User: The target is a putative glyoxalase/bleomycin resistance protein/dioxygenase superfamily protein from Pseudomonadota.
Target: MASVRVVGTNHTSFTVRSLDRAIALFRDGLGFEMLSKGPRDPAAIQAITGVVGGDVTIAFLQGPSHRVELIEYHAPAARGSSAPRPCDSGFAHLALDVDDMDTALVVAHEHGLGLLGAVYVIDQGPNAGRRVAYFRDDNGLTLEFLEAKA
Starting antibody Fv, heavy chain H: and light chain L:, each numbered sequentially: VH: EVQLLESGGGVVQPGGSLRLSCAASGFTFSKYAMNWVRQAPGRGLEWVSAILPDGDSTYYADSVKGRFTISRDNSKNTLYLQMNSLRAEDTAVYYCAKVVGVTKKKGKYIFKSYWGQGTLVTVSS VL: DIVMTQSPLSLPVTPGEPASISCRSSQSYGPNGQVTLVDWYLQKPGQSPQLLIYLVSKRLSGVPDRFSGSGSGTDFTLKISRVEAEDVGVYYCMQLVQFPYTFGQGTRLEIK

Structure prediction before any mutation:
């Protein structure tokens, strides 16, 4: 029995309500480097995603070990917002290691991210002693911060 | 040195309008969320509105929603509050504020908060 | 909206004695509550508010170590170990956890 060989992870993508807000979070708040920002051909978007009439602007940002793609749709007009809870099917988030949780709380708040729960100190396992917290905004992002061990 | 200087306050009749400005200097204004906070005479602090660095993500207290519009011009380092349909209960000193924020200097995180001196808005007939 | 309820609202203190101000939130900030966006401000007479404590318990640079903050769940406390004359003013707690942000009613600290 053969399986395809995955040779790497390319990026994680988020569709957001405001691209500029998400860029500010990742670039100015989290220190990611902007690689590119620009529109895409709606015909190509339809071919790839199945979305008819998709008018998008896409940005790529590079972190220390990971790349994120941020997408804002300007069309079609009928666009929804979803906020699945962590217990809902389809929920996904990106976890990032951070050097300081106090700083992460303030930075997240500066960019409109709020705590979903509380800051929790992990008490068992390989991550014992590390602080962890989930953050969500009204822009379509959910991030987890995991504080690096001192 | 960081400064936040409010202006545009004054006396106005109920139903009138005013536009407040806050000139910022001494920090990278465009990177931070900014807030308006007000204080009625002899009363406590009330948060009014916030705007995120992108200039488009705005939030309001219920008491002002639909009547006040916060905006910013990052090229001029200026925060604005357009106040329409003013009521007597809007009488207050209005403060421009960067509540708690963080910057990095020489590899260390530094937490700061800055408030202006306030501008008085009086709504009376 | 999250309501922040301070007590006492008026706090006369003899210089050199301790002071304690409570702030109770209408919404719990989790089982620990020890690290969340709850701030303490002081407004001295005739001045703009100034931040003393952020993230429940962290003193801003330049704030004397006689000020301390603590809290968990819904209950947060600002303590002054020995009150000095320069501490006179109105103290506010503030939550920045969710919009709309809200302040407590204020606690007026006076020297008697």
């Amino acid at each position: 029995m053969a399986s395809v060989r995955v040779v790497g992870t390319n990026h994680t993508s988020f569709t957001v309500r405001s691209l500029d807000r998400a860029i500010a979070l990742f670039r100015d708040g989290l220190g990611f480097e902007m690689l590119s920002k620009g529109p895409r051909d709606p015909a190509a978007i339809q071919a790839i995603t199945g979305v008819v009439g998709g008018d998008v602007t896409i940005a790529f940002l590079q972190g220390p070990s990971h790349r994120v793609e941020l997408i804002e749709y300007h069309a079609p007009a009928a666009r929804g917002s979803s906020a699945p809870r962590p217990c809902d099917s389809g929920f996904a988030h990106l976890a990032l290691d951070v050097d300081d949780m106090d700083t992460a709380l303030v930075v997240a708040h500066e960019h409109g991210l709020g705590l979903l729960g509380a800051v929790y100190v992990i008490d068992q396992g390989p991550n014992a002693g590390r602080r962890v917290a989930y953050f969500r905004d009204d822009n379509g992002l959910t991030l987890e911060f995991l504080e690096a061990k001192a | 040195e960081v400064q936040l200087l409010e202006s545009g306050g004054g006396v106005v009749q109920p139903g009138g309008s005013l536009r407040l400005s806050c000139a910022a200097s001494g920090f990278t204004f465009s990177k931070y969320a900014m807030n308006w906070v007000r204080q009625a005479p002899g009363r406590g602090l009330e948060w009014v509105s916030a705007i995120l660095p992108d200039g488009d993500s705005t939030y309001y207290a219920d008491s002002v929603k639909g009547r006040f519009t916060i905006s910013r011009d990052n090229s001029k380092n200026t925060l604005y509050l357009q106040m329409n349909s003013l009521r007597a209960e809007d009488t207050a000193v209005y403060y421009c504020a960067k509540v708690v924020g963080v910057t990095k200097k020489k590899g260390k995180y530094i937490f700061k908060s800055y408030w202006g001196q306030g501008t008085l808005v009086t709504v009376s007939s | 909206d999250i309501v922040m309820t301070q007590s006492p609202l008026s706090l006369p203190v003899t210089p050199g004695e301790p002071a304690s101000i409570s702030c109770r939130s209408s919404q719990s900030y989790g089982p620990n509550g020890q690290v969340t966006l709850v701030d303490w401000y002081l407004q001295k007479p005739g001045q703009s508010p100034q931040l003393l404590i952020y993230l429940v318990s962290k003193r801003l640079s330049g704030v004397p170590d006689r000020f301390s903050g603590s809290g968990s769940g819904t209950d947060f406390t600002l303590k002054i170990s020995r009150v000095e004359a320069e501490d006179v003013g109105v103290y506010y707690c503030m939550q920045l956890v969710q919009f709309p942000y809200t302040f407590g009613q204020g606690t007026r600290l006076e020297i008697k």
The structures and binding outcomes discussed here are all computed estimates; none has been measured.

Round one is H:D54E/L:L96R. H:Asp54, in CDR-H2, packs against the target's Arg21. L:Leu96, in CDR-L3, packs against target His109 and hydrogen-bonds to it through its own backbone. What happens?

Advisor: The pair is predicted to bind better than the start, so both swaps are carried forward. H:Glu54 still lies against Arg21 and now reaches Asp20 too, while L:Arg96 only grazes His109. An acid suits Arg21, but Asp was already one, so the contacts don't settle where the gain comes from.

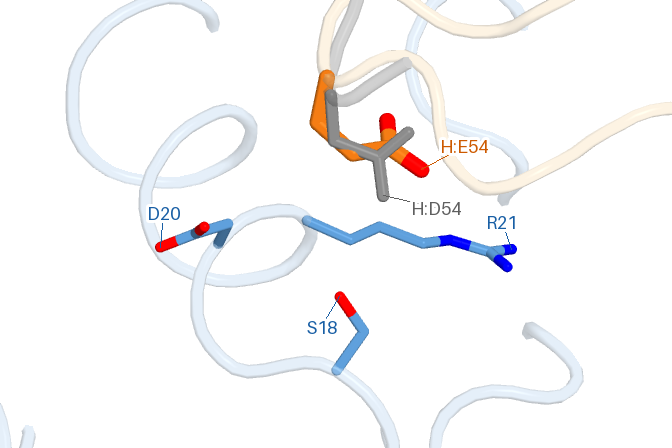
H:D54E beside target Ser18, Asp20 and Arg21, with the old side chain gray, the new one orange and the target's residues blue. Only one of the repeated predictions is pictured each time, with dashes for its possible hydrogen bonds; the text counts only contacts that most of the models share.

User: Next, H:A33R/L:N32W. H:Ala33, in CDR-H1, packs on target Glu110 and hydrogen-bonds to it through its backbone. L:Asn32, in CDR-L1, has only a faint contact with Val119.

Advisor: This double swap underperforms in silico by a wide margin, and the running best stands. The model finds no trustworthy placement for either new residue. Arg's charge should suit Glu110, so bulk is the likelier problem: both replacements are much larger than what they replace.

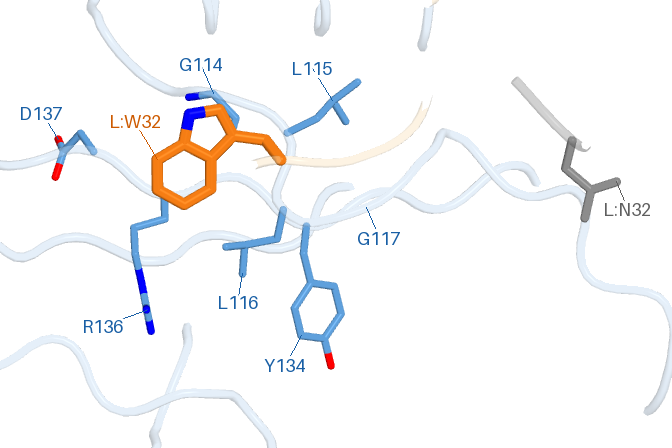
L:N32W laid onto the earlier design's pose, near target Leu115, Leu116 and Gly117.

User: Round three is H:V99F/L:Y29R/L:T36Y. H:Val99, in CDR-H3, and L:Thr36, in CDR-L1, have no steady target contact. L:Tyr29, also in CDR-L1, just brushes Ala118.

Advisor: The trio outperforms the running best in silico and replaces it. None of the three new residues holds a steady target contact of its own. The changes show up in their neighbors: L:Val35 now packs on Leu115 and Gly117, and L:Lys58 on Asp102. The benefit may therefore be indirect, and it can't be assigned to one swap.

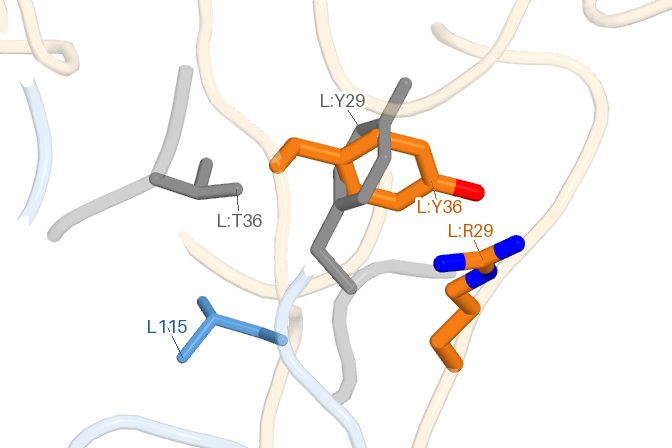
L:Y29R and L:T36Y near target Leu115, with the old binder laid onto the new pose.

User: What about H:P53S/H:E54D/L:V35D? H:Pro53 lightly touches Glu110 and His111, H:Glu54 packs on Asp20 and Arg21, and L:Val35 packs on Leu115 and Gly117.

Advisor: Predicted binding is about level, so the running best is kept. H:Asp54 covers the same two target residues as Glu did, and H:Ser53 makes only light contacts. L:Asp35 loses its hold, as expected for a charged group beside greasy Leu115, but L:Tyr36 now packs on Leu115 and Val119, which may compensate.

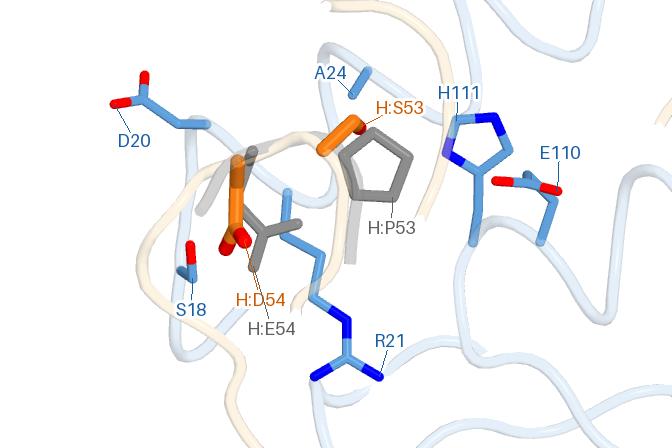
H:P53S and H:E54D near target Asp20, Arg21, Glu110 and His111.

User: Now L:R29Y/L:L55Y. L:Arg29 has no steady contact. L:Leu55, in CDR-L2, packs on Asp102 and Leu105.

Advisor: This version is predicted to bind worse and is dropped. Oddly, L:Tyr55 looks busy: it hydrogen-bonds to His109 and to the backbone of Leu105 and Val106, and packs on all three. However, both it and L:Lys58 stop packing on Asp102. That loss may outweigh the new bonds, though L:R29Y could also contribute.

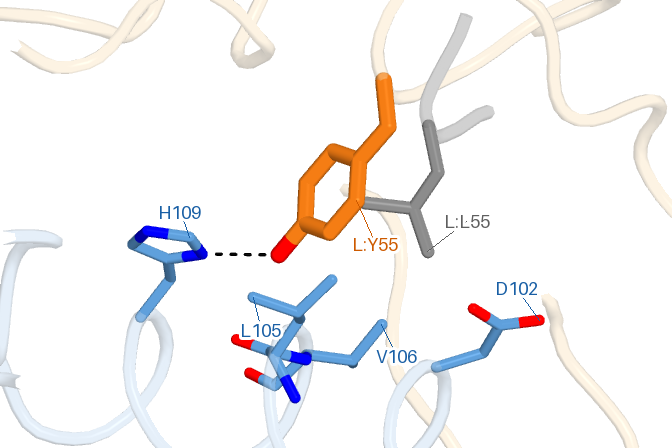
L:L55Y beside target Asp102, Leu105, Val106 and His109.

User: Round six is H:A33S/H:E54D/L:R96L. H:Ala33 bonds to Glu110 through its backbone, H:Glu54 packs on Asp20 and Arg21, and L:Arg96 grazes His109.

Advisor: The triple underperforms in silico, so nothing changes in the running best. H:Ser33 now reaches the backbone of Glu110 with its side chain, H:Asp54 keeps both its neighbors, and L:Leu96 regains its packing and backbone bond to His109. On paper little is lost, so the contacts don't explain the drop.

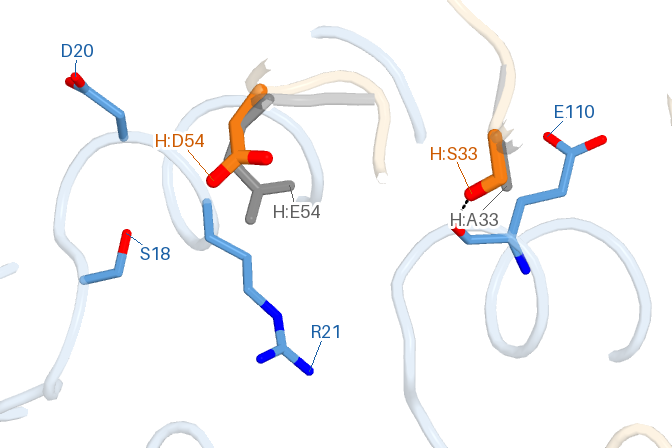
H:A33S and H:E54D near target Asp20, Arg21 and Glu110.

User: And H:V100P/L:R96Y? H:Val100, in CDR-H3, lightly touches Val106 and Glu110; L:Arg96 still only grazes His109.

Advisor: Predicted binding falls sharply, and the swaps are rejected. H:Pro100 keeps the same light contacts, and L:Tyr96 gains a backbone bond to His109. Elsewhere, L:Leu55 picks up Val106, but L:Val35 loses Gly117 and L:Lys58 stops packing on Asp102. Proline's rigidity may disturb the loop, though the pairing leaves that unproven.

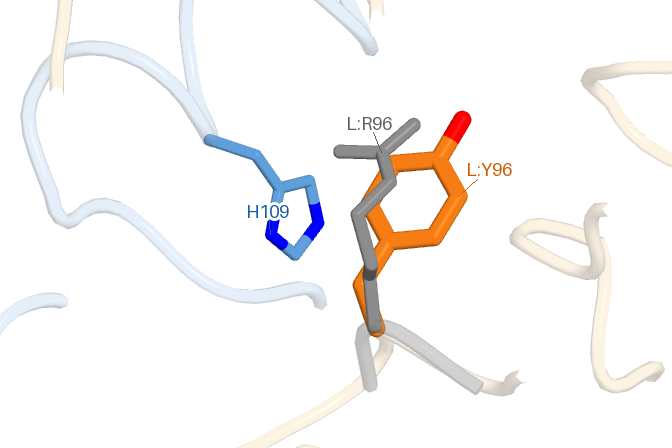
L:R96Y beside target His109.

User: Next is H:P53K/H:Y109Q. H:Pro53 lightly touches Glu110 and His111. H:Tyr109, in CDR-H3, hydrogen-bonds to Asp99 and packs on Asp99, Asp100 and Thr103.

Advisor: This one is computed to be far worse, so the running best holds. H:Lys53 does form a salt bridge, with Asp28, but H:Gln109 keeps only Thr103, by packing and a hydrogen bond. H:Ala33 also loses its backbone bond to Glu110. Losing the contacts with Asp99 and Asp100 is a plausible cause, since Gln is smaller than Tyr and uncharged.

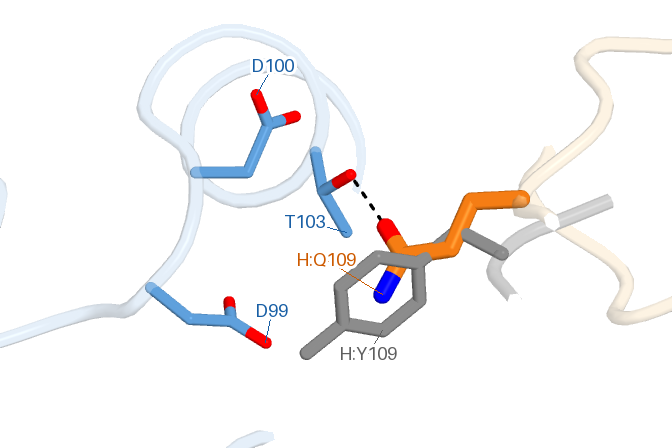
H:Y109Q beside target Asp99, Asp100 and Thr103.

User: Round nine tries the same heavy-chain position another way: H:Y109R/L:N32G. H:Tyr109 has the contacts just described, and L:Asn32 has no steady one.

Advisor: Here the design is predicted to bind better, and both swaps join the running best. H:Arg109 forms a salt bridge with Asp99 and both bonds to and packs on Thr103. L:Gly32 makes only faint contacts, while L:Arg29 now hydrogen-bonds to the backbone of Leu115. Positive charge facing Asp99 is a likely contributor, but L:N32G came along with it.

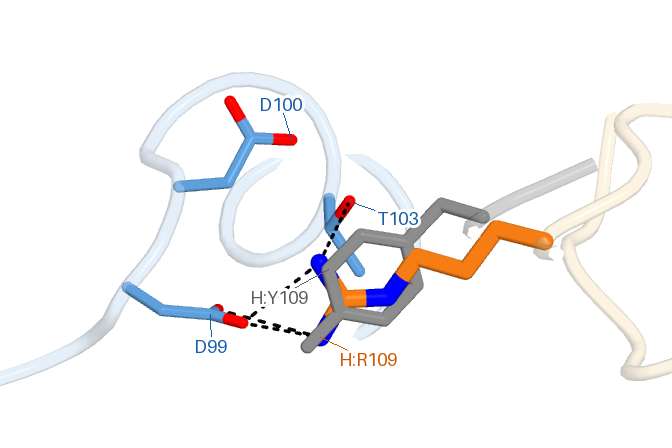
H:Y109R beside target Asp99, Asp100 and Thr103.

User: What does H:F111V/L:L55K do? H:Phe111, in CDR-H3, packs on Thr103 and Val106; L:Leu55 packs on Asp102, Leu105 and Val106.

Advisor: It underperforms heavily in silico, and the running best is untouched. Neither new residue gets a placement the model trusts. Both swaps cut back greasy surface facing Val106, which probably hurts, even with Asp102 nearby to attract the Lys.

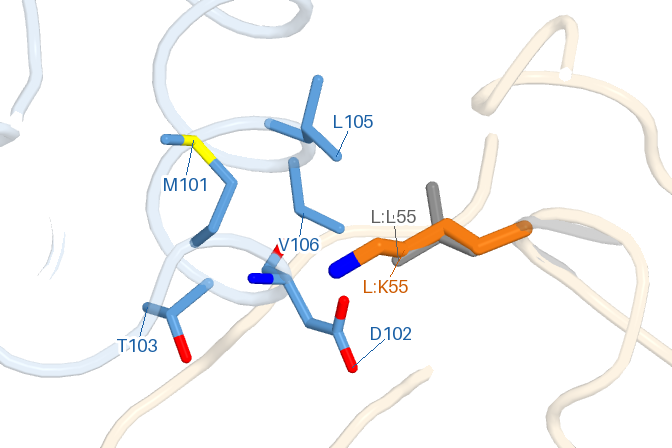
L:L55K laid onto the earlier design's pose, near target Asp102, Leu105 and Val106.

User: Round eleven stays in CDR-H2: H:P53N/H:D56H/H:Y59K. H:Pro53 lightly touches Glu110 and His111, and H:Asp56 grazes Ser18. H:Tyr59 hydrogen-bonds to Arg21 and Asp138, and packs on Asp138.

Advisor: The set is predicted to bind worse and isn't kept. H:Lys59 makes a salt bridge with Asp138 but loses Arg21, which carries the same positive charge. H:Asn53 has only faint contacts and H:His56 no steady one. Losing the Arg21 bond may matter most, though three swaps moved together.

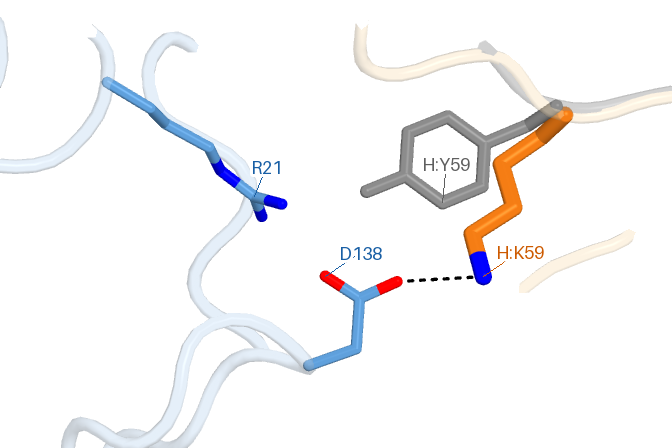
H:Y59K beside target Arg21 and Asp138.

User: Then H:V102Y/L:K58H. H:Val102, in CDR-H3, packs on Val106, and L:Lys58, in CDR-L2, forms a salt bridge with Asp102.

Advisor: The computed result is far worse, so both are discarded. H:Tyr102 packs on Thr103 and Val107 instead, and L:His58 keeps Asp102 only by a hydrogen bond and packing. H:Arg109 gains Asp100, yet H:Ser57 stops packing on Arg21. The weaker charge pairing at Asp102 may contribute; the larger Tyr may too.

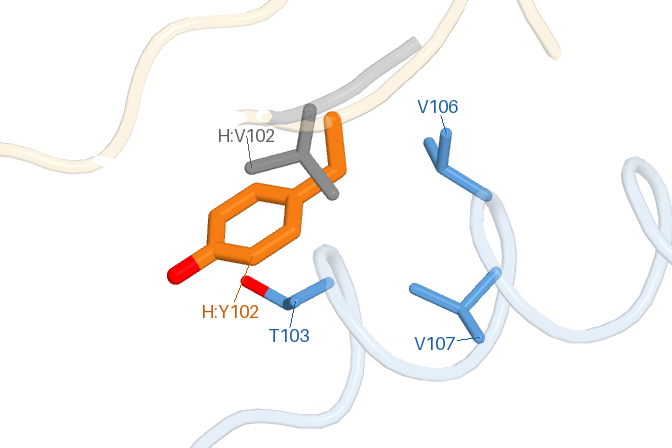
H:V102Y beside target Thr103, Val106 and Val107.

User: Round thirteen is L:G32V/L:Y36G. L:Gly32 lightly touches Val119 and Tyr120; L:Tyr36 packs on Leu105 and Val119.

Advisor: Modelled binding gets worse, and the running best remains. L:Gly36 has no side chain to pack with and touches nothing steadily, while L:Val32 only grazes Gly117. L:Arg29 also loses its bonds to the backbone of Leu115 and Gly117. Losing the aromatic ring is a reasonable suspect, but L:G32V is not cleared.

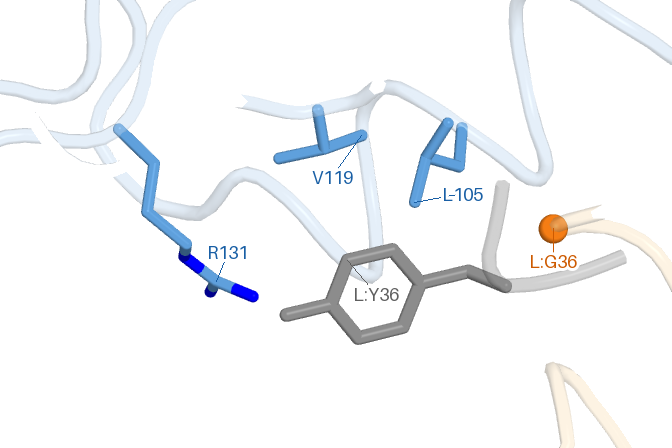
L:Y36G near target Leu105, Val119 and Arg131.

User: And H:D56N/H:Y59Q? H:Asp56 grazes Ser18, while H:Tyr59 bonds to Arg21 and Asp138 and packs on Asp138.

Advisor: This pair also underperforms the running best in silico and is set aside. Neither H:Asn56 nor H:Gln59 holds a steady contact, so the links to Arg21 and Asp138 both vanish. Gln is polar but lacks Tyr's aromatic bulk, which may be why it can't stand in.

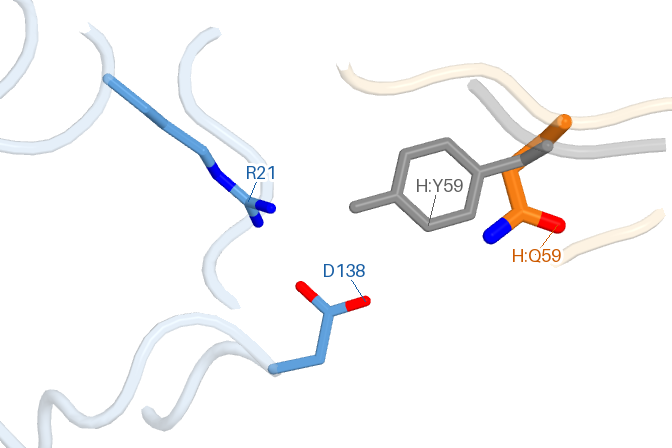
H:Y59Q beside target Arg21 and Asp138.

User: Which design ends up on top?

Advisor: The one from round nine, carrying H:D54E, H:V99F, H:Y109R, L:Y29R, L:N32G, L:T36Y and L:L96R. It is predicted to bind far better than the start.
Final design: VH: EVQLLESGGGVVQPGGSLRLSCAASGFTFSKYAMNWVRQAPGRGLEWVSAILPEGDSTYYADSVKGRFTISRDNSKNTLYLQMNSLRAEDTAVYYCAKFVGVTKKKGKRIFKSYWGQGTLVTVSS VL: DIVMTQSPLSLPVTPGEPASISCRSSQSRGPGGQVYLVDWYLQKPGQSPQLLIYLVSKRLSGVPDRFSGSGSGTDFTLKISRVEAEDVGVYYCMQRVQFPYTFGQGTRLEIK

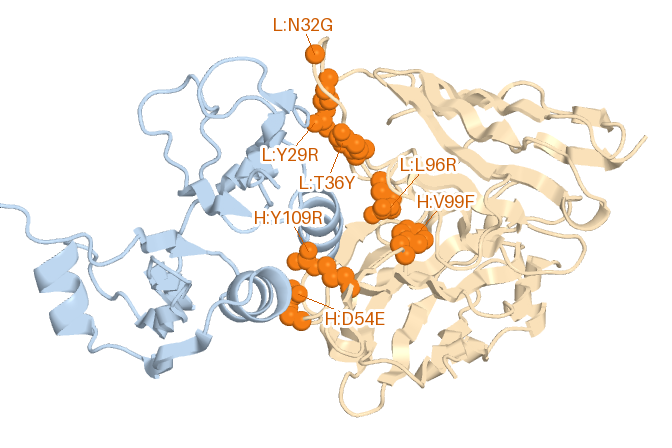
The whole final complex, target pale blue and binder pale orange, with the side chains that differ from the start as orange spheres.

User: So what does this target want from a binder?

Advisor: The predictions favor matching charge at its edges and greasy packing in between. Near Arg21, they favor an acid at H:54, with Asp or Glu unresolved, and Tyr at H:59, where both Lys and Gln came out worse in mixed sets. Facing Asp99, Arg at H:109 looks best and Gln poor. For Asp102, Lys at L:58 looks preferable to His.

Around Leu105 and Val106, they favor keeping H:Val102, H:Phe111 and L:Leu55; Tyr and Lys at L:55 both fared worse. L:Tyr36 appears useful against Leu105 and Val119. Beside Glu110, a small residue at H:33 seems safest, with Ala ahead of Ser and Arg. By His109, Arg at L:96 sits in the best design, though its contacts don't fully show why.

What to avoid, then, is bulk at H:33, lost greasy surface at H:111 or L:55, and proline at H:100. Since every round combined swaps, each of these lessons is a lead to test singly.